# Antibody substitutions at the surface of a DUF6894 protein

The target, a DUF6894 domain-containing protein from Alphaproteobacteria: MPLFYFDFTQNDVVNDDTTGQELADLATAKREAVKALAEIAAEEIPRDGKLFLSVTVCDHRRDICFTAKLTFEPS

The starting antibody Fv: VH: QVQLVQSGAEVKKPGSSVKVSCKASGGSFIKYIYSWVRQAPGQGLEYLGWILALFGTSKYNEKFKGRVTITADKSTSTAYMELSSLRSEDTAVYYCARERPSPVPGKDDNYWGQGTMVTVSS VL: DVVMTQSPLSLPVTLGQPASISCRSSQSLLDLKGKNLLYWFQQRPGQSPRRLIYKGSNRASGVPDRFSGSGSGTDFTLKISRVEAEDVGVYYCMQQLEGRFTFGQGTKLEIK

Predicted structure:
């Protein structure tokens, strides 16, 4: 199965993936990335502060294949 | 503060299975990998495999493929390692460890459980 | 599989003197981003391991600056500039290529 990397940013913290995940194809990797953003947001949202999340999906060559972002800003 | 608390020591007969738990507290569960590492008495560290709860995906050292199953329960923040077809050479302390898929500069989120002694004897 | 080979396997050191531990991999540990996927761990007697160095040369949080990691590709070194009594234990290198983790055999550091 092809290898994908999922690099996450949470606010000002960047967490580059050095482990990787073997997934069936790019379409699967995109779905997992979007799902991951939602699950992290549900766990991390600070009701009185803002949250910026992003995920970048890279292939085995570290070429960027997909990026998604999620922002929570309470007012 | 992060804590990894493992289940208690076990004595097993050859051919049986053992399932060790590793409960995480004091932080996020889903965005970290949970690794399983063992150490036979007087021996070095041996890596079994890992799981990332976020994806529910796991990867195993080839030596243990077919005998090891690593799972995670998001609702209880607990990782599990099950080793089947136990042999006497599987006698070891089994550690769980938590870490980011990649370490963050200036911060280290690598934490280890206290270890679980598994003894396989007839 | 990537084979990790440490030397020496036993390292008696006089207090206050430097110590050096070598780790060699059977293939390059550089990833495509130029990072060395090599880690150093310390296990003190009777304790769980702890991470000392990540990505070849970066000290983990709370690790004294007398510990340093160097090297690239296939050859890596952990150095302790002045050995203290608390440094007694076993030191392991570990590689992380493609999410496949393997440890070296370990190097037992003792005060002579």
């Amino acid at each position: 199965m092809p290898l994908f990397y999922f690099d996450f940013t949470q606010n000002d913290v960047v967490n580059d993936d050095t482990t990787g995940q073997e997934l069936a194809d790019l379409a699967t990797a995109k779905r997992e990335a979007v799902k991951a953003l939602a699950e992290i947001a549900a766990e991390e949202i600070p009701r009185d502060g803002k949250l910026f999340l992003s995920v970048t999906v890279c292939d085995h060559r570290r070429d960027i294949c997909f990026t998604a972002k999620l922002t929570f800003e309470p007012s | 503060q992060v804590q990894l608390v493992q289940s208690g020591a076990e004595v097993k007969k050859p051919g049986s299975s053992v399932k060790v738990s590793c409960k995480a507290s004091g932080g996020s569960f889903i965005k970290y990998i949970y690794s399983w590492v063992r150490q036979a008495p007087g021996q070095g560290l041996e890596y079994l495999g890992w799981i990332l709860a976020l994806f529910g995906t796991s990867k195993y050292n080839e030596k243990f493929k077919g005998r090891v199953t690593i799972t995670a329960d998001k609702s209880t923040s607990t990782a599990y390692m099950e080793l089947s077809s136990l042999r006497s050479e599987d006698t070891a302390v089994y550690y769980c460890a938590r870490e980011r898929p990649s370490p963050v500069p200036g911060k280290d989120d690598n934490y280890w459980g206290q270890g679980t002694m598994v003894t396989v004897s007839s | 599989d990537v084979v990790m080979t440490q030397s020496p396997l036993s390292l008696p050191v006089t207090l206050g003197q430097p110590a050096s531990i070598s780790c060699r991999s059977s293939q390059s540990l550089l990833d495509l981003k130029g990072k060395n996927l090599l880690y150093w761990f310390q296990q003190r007697p009777g304790q769980s391991p702890r991470r000392l160095i990540y990505k070849g040369s970066n000290r983990a949080s709370g690790v004294p600056d007398r510990f340093s990691g160097s090297g690239s590709g296939t050859d890596f070194t952990l150095k302790i500039s002045r050995v203290e009594a608390e440094d007694v234990g076993v030191y392991y290198c570990m590689q992380q290529l493609e999410g496949r983790f393997t440890f070296g055999q370990g190097t037992k550091l003792e005060i002579k």

The site includes a helical face running from target Glu32 to Glu44, strands bearing Phe6 and Phe8, a loop from Asp16 to Leu23, and another loop bearing Arg61 and Arg62. The heavy chain covers the helix and the phenylalanines, the light chain meets the arginines, and both reach target Thr18 and Thr19. Numbering is sequential along each chain.

All structures and binding effects described here come from computation rather than measurement. Each step is compared with the reference, the best design up to that point.

## The target's central face and arginine loop

Problem: Heavy-chain Phe55 rests against target Phe6, Gln21, Glu32 and Ala36. Light-chain Lys33 forms salt bridges with target Asp7 and Asp16, beside the like-charged Arg62. What does heavy-chain p.Phe55Gln + light-chain p.Lys33Trp do?

Solution: Predicted binding is greatly reduced, and the starting design remains the reference. The complex cannot be modelled reliably, so the new contacts are unknown. Lost salt bridges, a bulky tryptophan or lost aromatic packing could each contribute.

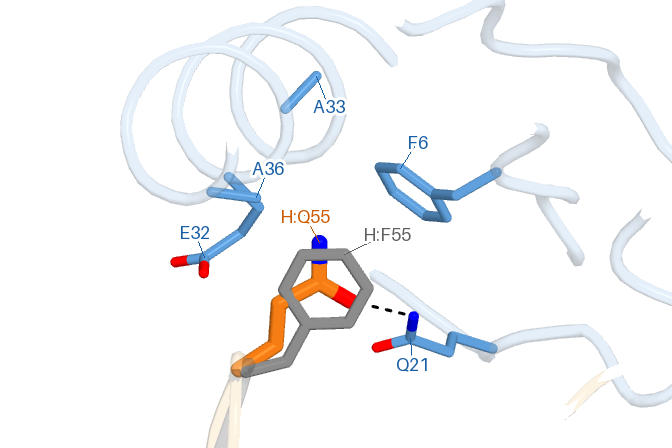
Heavy-chain p.Phe55Gln, with the old side chain gray, the new one orange, and target Phe6, Gln21, Glu32 and Ala36 blue. Throughout, dashed lines are the polar contacts of just the one model drawn; the discussion ignores those that don't recur across predictions.

Problem: Light-chain Asp31 forms a salt bridge with target Arg62. What follows from p.Asp31Asn, which keeps the shape and removes the charge?

Solution: Predicted binding is essentially unchanged, and aspartate stays. Asparagine only grazes target Thr18 and Arg62, suggesting that this salt bridge contributes little overall.

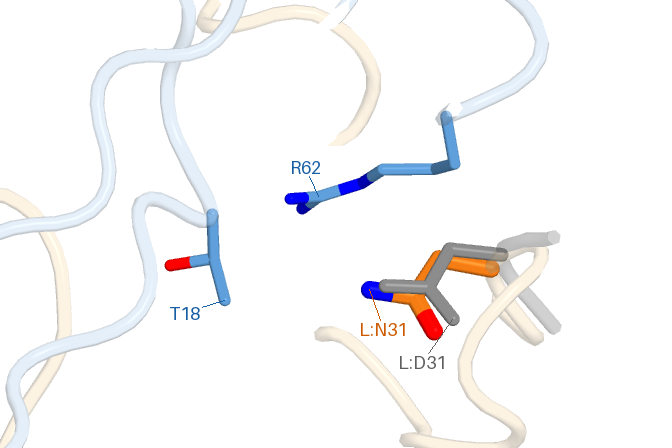
Light-chain p.Asp31Asn beside target Thr18 and Arg62.

## CDR-H3 and CDR-L3 along the central loop

Problem: Heavy-chain Pro101 hydrogen-bonds through its backbone to target Thr18 and Thr19. How does p.Pro101Tyr fare?

Solution: It comes out far ahead in the prediction and becomes the reference. Tyrosine hydrogen-bonds to target Asp17 and lies against Asp17 and Thr19. Nearby, heavy-chain Ser102 gains hydrogen bonding to target Thr18, and heavy-chain Pro103 reaches target Phe6, although some contacts elsewhere disappear. A broad ring tipped with a hydroxyl probably suits this polar loop by offering both packing surface and a donor for the carboxylate.

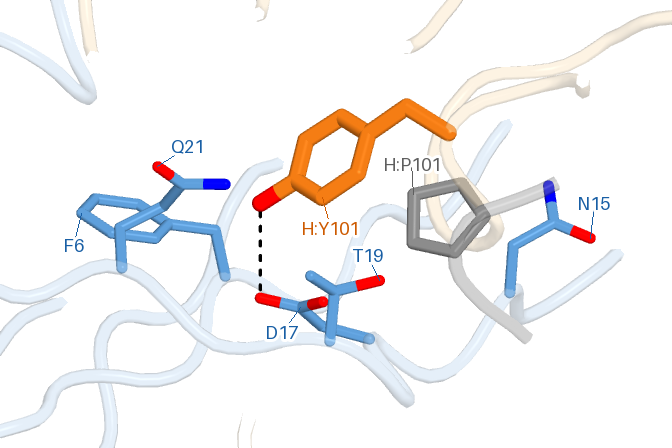
Heavy-chain p.Pro101Tyr among target Phe6, Asn15, Asp17, Thr19 and Gln21.

Problem: Light-chain Arg100 pairs its charge with target Glu22. What is the effect of p.Arg100Ser?

Solution: The substitution is predicted to be neutral and is not kept. Serine makes no lasting target contact, so the charge pair appears dispensable, perhaps because heavy-chain Lys59 can also pair with target Glu22.

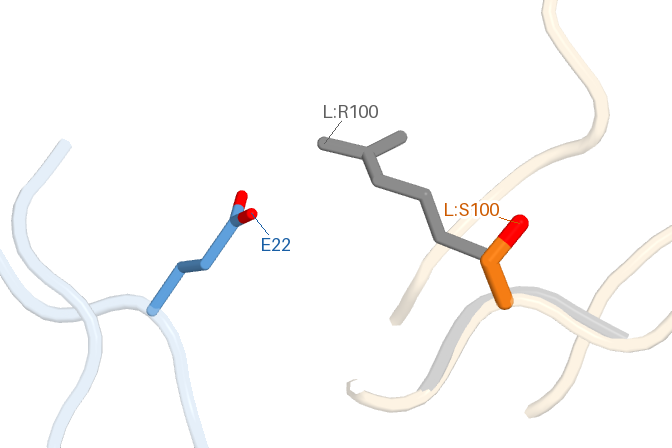
Light-chain p.Arg100Ser with target Glu22.

Problem: Heavy-chain Pro103 touches target Phe6, Phe8 and Asp17. What happens with p.Pro103Leu?

Solution: The prediction is about level, so proline remains. Leucine contacts target Phe8 and Ile40, while heavy-chain Ser102 exchanges hydrogen bonding to target Asp16 and Thr18 for bonding to the Phe6 backbone. Gains and losses plausibly cancel.

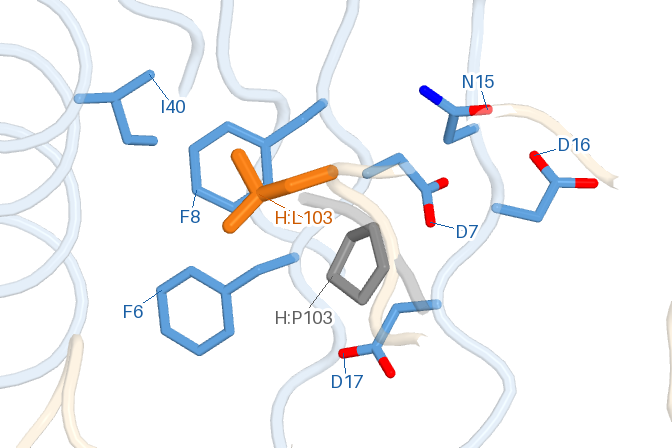
Heavy-chain p.Pro103Leu near target Phe6, Phe8, Asp17 and Ile40.

## The acidic helix and the Gln21 region

Problem: Heavy-chain Lys31 forms a salt bridge with target Glu44. How does the interface respond to p.Lys31Asn?

Solution: The modelled interaction gets much weaker, and lysine is retained. Asparagine merely brushes target Ile40, Glu43 and Glu44, and CDR-H3 contacts rearrange. A short, neutral amide probably lacks the reach and charge that this acidic part of the helix favors.

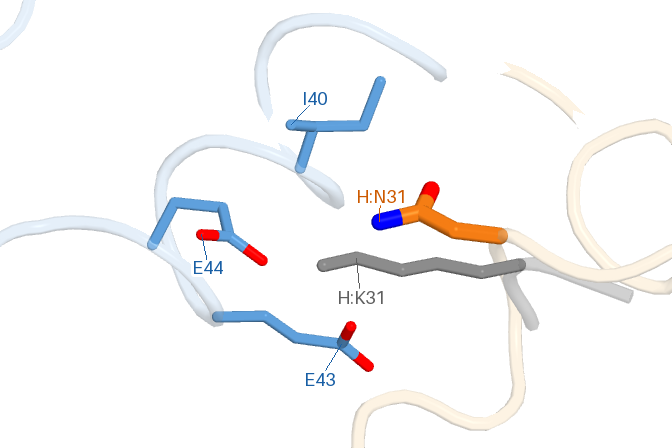
Heavy-chain p.Lys31Asn facing target Ile40, Glu43 and Glu44.

Problem: Light-chain p.Arg100Glu reverses the charge of the arginine that pairs with target Glu22. What results?

Solution: Predicted binding is about the same, and the reference stands. Glutamate has no persistent target contact. Together with the serine step, this suggests that charge matters little here.

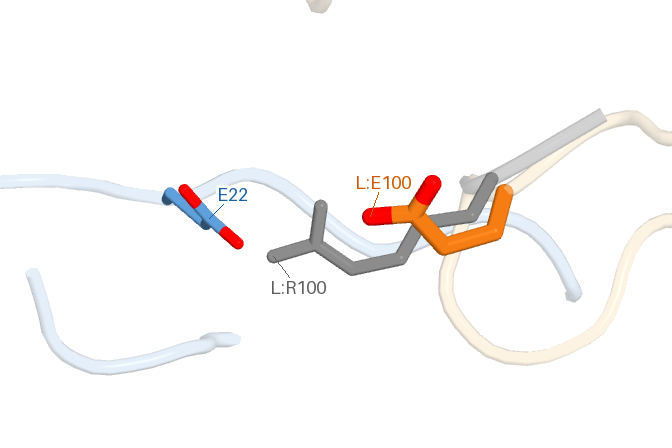
Light-chain p.Arg100Glu with target Glu22.

Problem: Heavy-chain Thr57 hydrogen-bonds to target Gln21. Where does p.Thr57Ile place the design?

Solution: It comes out behind in the prediction and is dropped. Isoleucine touches target Leu23 but cannot make the hydrogen bond, and CDR-H3 loses contacts with target Thr19 and Phe6. The hydroxyl seems worth more than the added nonpolar surface.

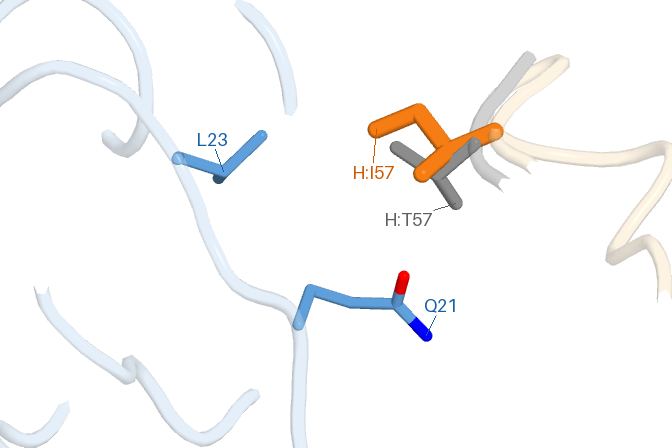
Heavy-chain p.Thr57Ile beside target Gln21 and Leu23.

Problem: Heavy-chain Phe55 contacts target Phe6, Gln21, Glu32 and Ala36, while heavy-chain Ser102 hydrogen-bonds to target Asp16 and Thr18. What does p.Phe55Ser + p.Ser102Ala bring?

Solution: Predicted binding is improved, and both substitutions enter the reference. The new serine hydrogen-bonds to target Gln21, and the alanine sits against target Phe8. Heavy-chain Lys31 regains a hydrogen bond to target Gln10 that it has in the starting design, while heavy-chain Pro103 leaves target Phe6 and Asp17. CDR-H3 appears to settle differently against the strands, but neither substitution can be credited alone.

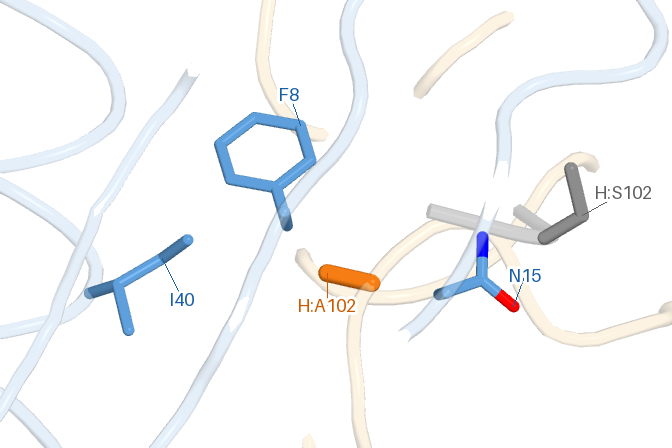
Heavy-chain p.Ser102Ala near target Phe8, Asn15 and Ile40, with the old binder laid onto the new pose.

## From Thr19 across to the helix

Problem: Light-chain Phe101 makes only glancing contact with target Thr19. Does p.Phe101Thr change the picture?

Solution: This step is predicted to be neutral and is not carried forward. Threonine does not consistently reach the target, and light-chain Gln96 loses its hydrogen bonds to target Thr18 and Thr19. The contacts do not explain why those losses cost so little.

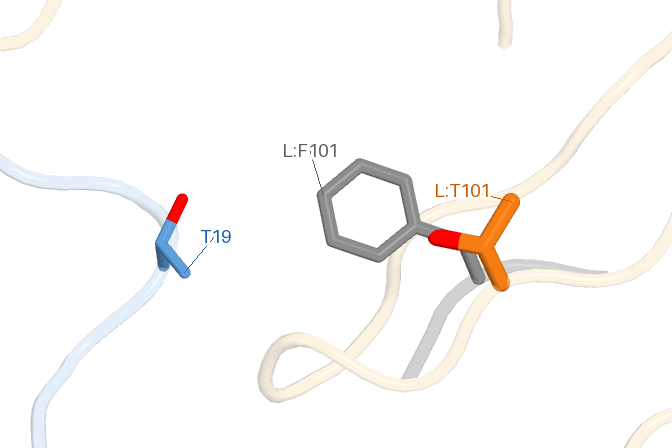
Light-chain p.Phe101Thr with target Thr19.

Problem: Heavy-chain Lys31 now hydrogen-bonds to target Gln10 and pairs with target Glu44. How does p.Lys31Arg compare?

Solution: Predicted binding is effectively unchanged, so lysine stays. Arginine preserves those interactions, touches target Ile40 and adds a salt bridge to target Glu43. Given the asparagine result, a long, positive side chain seems to be what counts, with little return from further contacts.

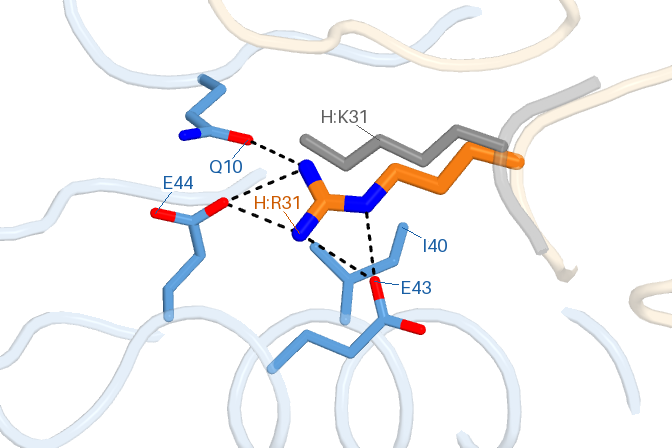
Heavy-chain p.Lys31Arg among target Gln10, Ile40, Glu43 and Glu44.

Problem: Heavy-chain Ser55 hydrogen-bonds to target Gln21. What comes of p.Ser55Leu?

Solution: The modelled interaction gets stronger, making this the reference. Leucine nestles against target Phe6, Gln21 and Glu32. Heavy-chain Lys31, Trp50 and Leu54 also gain contact with target Ile40, Gln21 and Phe8, respectively. Filling the space between strand and helix with a nonpolar side chain probably outweighs the lost hydrogen bond. Leucine and the original phenylalanine are not compared in the same background.

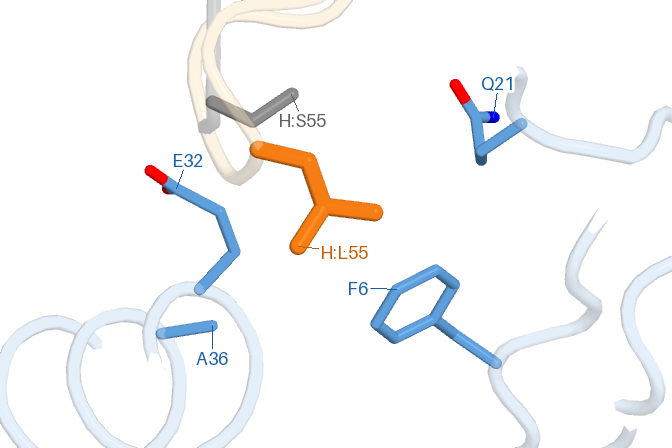
Heavy-chain p.Ser55Leu among target Phe6, Gln21, Glu32 and Ala36.

## The loop backbone and the strands

Problem: Light-chain Gly99 shares a backbone-to-backbone hydrogen bond with target Thr19. What does p.Gly99Ser do?

Solution: It is predicted to be strongly deleterious, and glycine remains. Serine touches target Thr19, but the backbone bond is gone, and light-chain Gln96 no longer rests against target Thr18. Glycine's small size or conformational freedom probably lets the backbones meet.

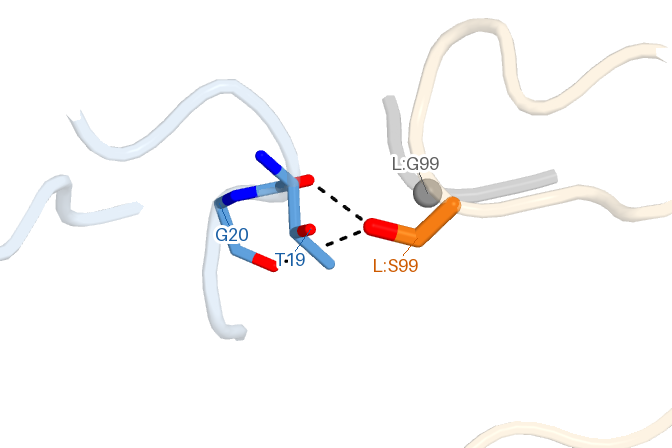
Light-chain p.Gly99Ser beside target Thr19 and Gly20.

Problem: Heavy-chain Pro103 now lies across target Phe8, Thr9, Gln10, Val13, Val14 and Asn15. How does p.Pro103Met fare?

Solution: It falls far behind in the prediction and is set aside. Methionine contacts target Phe6 instead, and losses spread to other loops, including the bond from heavy-chain Lys31 to target Gln10. A long, flexible side chain probably cannot reproduce the ring's compact fit.

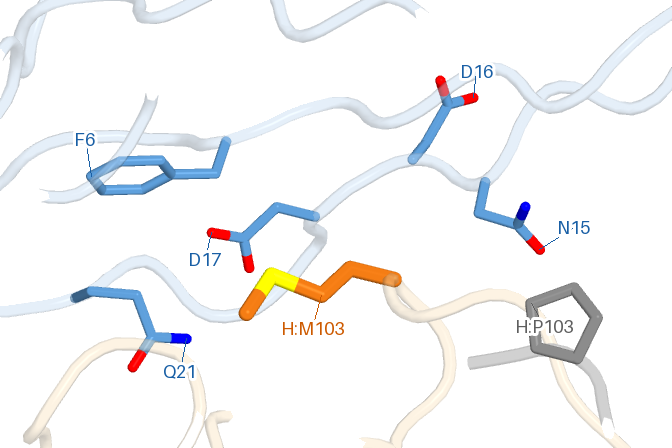
Heavy-chain p.Pro103Met near target Phe6, Asn15, Asp17 and Gln21, with the old binder overlaid on the new pose.

Problem: Heavy-chain Ile33 touches target Thr19, and heavy-chain Pro103 covers the strand patch around target Phe8. What follows from p.Ile33Val + p.Pro103Asn?

Solution: Predicted binding is sharply reduced, and neither is kept. The shorter valine loses steady contact with the target. Asparagine makes a backbone-to-backbone hydrogen bond with target Phe8 and touches Asp17, but gives up proline's broad packing. Either substitution, or both, could be responsible.

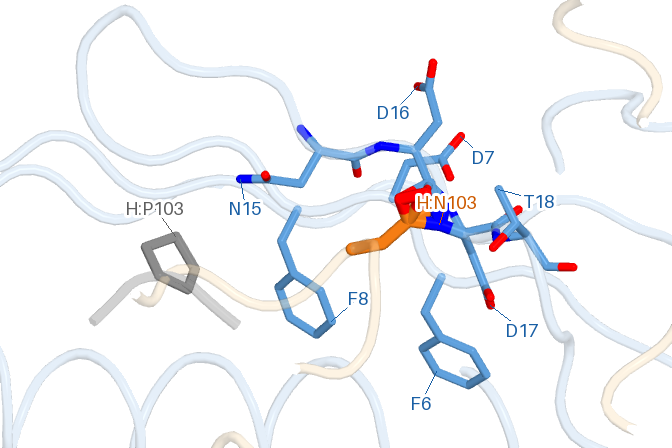
Heavy-chain p.Pro103Asn near target Phe6, Phe8, Asn15 and Asp17, with the old binder superposed on the new pose.

Problem: With heavy-chain Pro103 on that same strand patch, what does p.Pro103Leu do in the current reference?

Solution: The modelled interaction gets weaker, so proline stays. Leucine keeps contact with target Phe8 and hydrogen-bonds through its backbone to Asn15, but leaves the rest of the patch. Heavy-chain Lys31 also loses target Gln10 and Ile40. The same substitution is neutral in the earlier background, probably because proline has a less extensive fit to lose there.

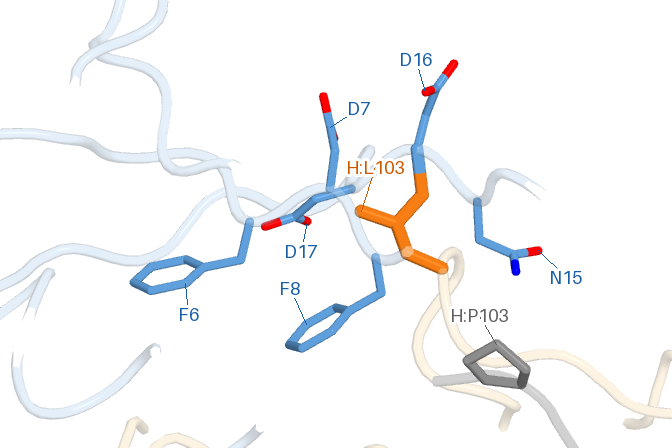
Heavy-chain p.Pro103Leu near target Phe6, Phe8, Asn15 and Asp17, with the old binder laid onto the new pose.

## The whole interface

The best design in the series carries heavy-chain p.Phe55Leu + p.Pro101Tyr + p.Ser102Ala. It comes out far ahead of the start in the prediction, with a confidently modelled interface.

Its sequence: VH: QVQLVQSGAEVKKPGSSVKVSCKASGGSFIKYIYSWVRQAPGQGLEYLGWILALLGTSKYNEKFKGRVTITADKSTSTAYMELSSLRSEDTAVYYCARERYAPVPGKDDNYWGQGTMVTVSS VL: DVVMTQSPLSLPVTLGQPASISCRSSQSLLDLKGKNLLYWFQQRPGQSPRRLIYKGSNRASGVPDRFSGSGSGTDFTLKISRVEAEDVGVYYCMQQLEGRFTFGQGTKLEIK

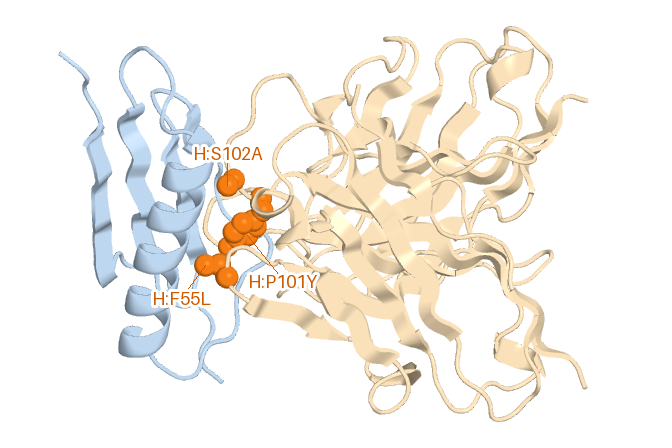
The whole final complex, with the target pale blue, the binder pale orange, and side chains that differ from the start as orange spheres.

At the center of this site, the predictions favor a tyrosine at heavy-chain 101 that hydrogen-bonds to target Asp17 and lies against Phe8 and Gln21. Beside it, heavy-chain Ala102 and Pro103 present a compact, nonpolar surface to the strands, although alanine's own contribution is not isolated. In CDR-H2, they favor leucine over serine at heavy-chain 55, and threonine's hydroxyl at heavy-chain 57 for target Gln21. They also favor a long, positive side chain at heavy-chain 31 for target Glu44, and glycine at light-chain 99 for the backbone of target Thr19.

The charges at light-chain 31 and 100 and the ring at light-chain 101 appear to matter little. The changes to avoid, by these predictions, are a short, neutral residue at heavy-chain 31, isoleucine at heavy-chain 57, a side chain at light-chain 99, and replacement of heavy-chain Pro103 once it is seated on the strands. Light-chain Lys33, which pairs with target Asp7 and Asp16, is also prudent to keep, though that evidence comes only from a combined substitution.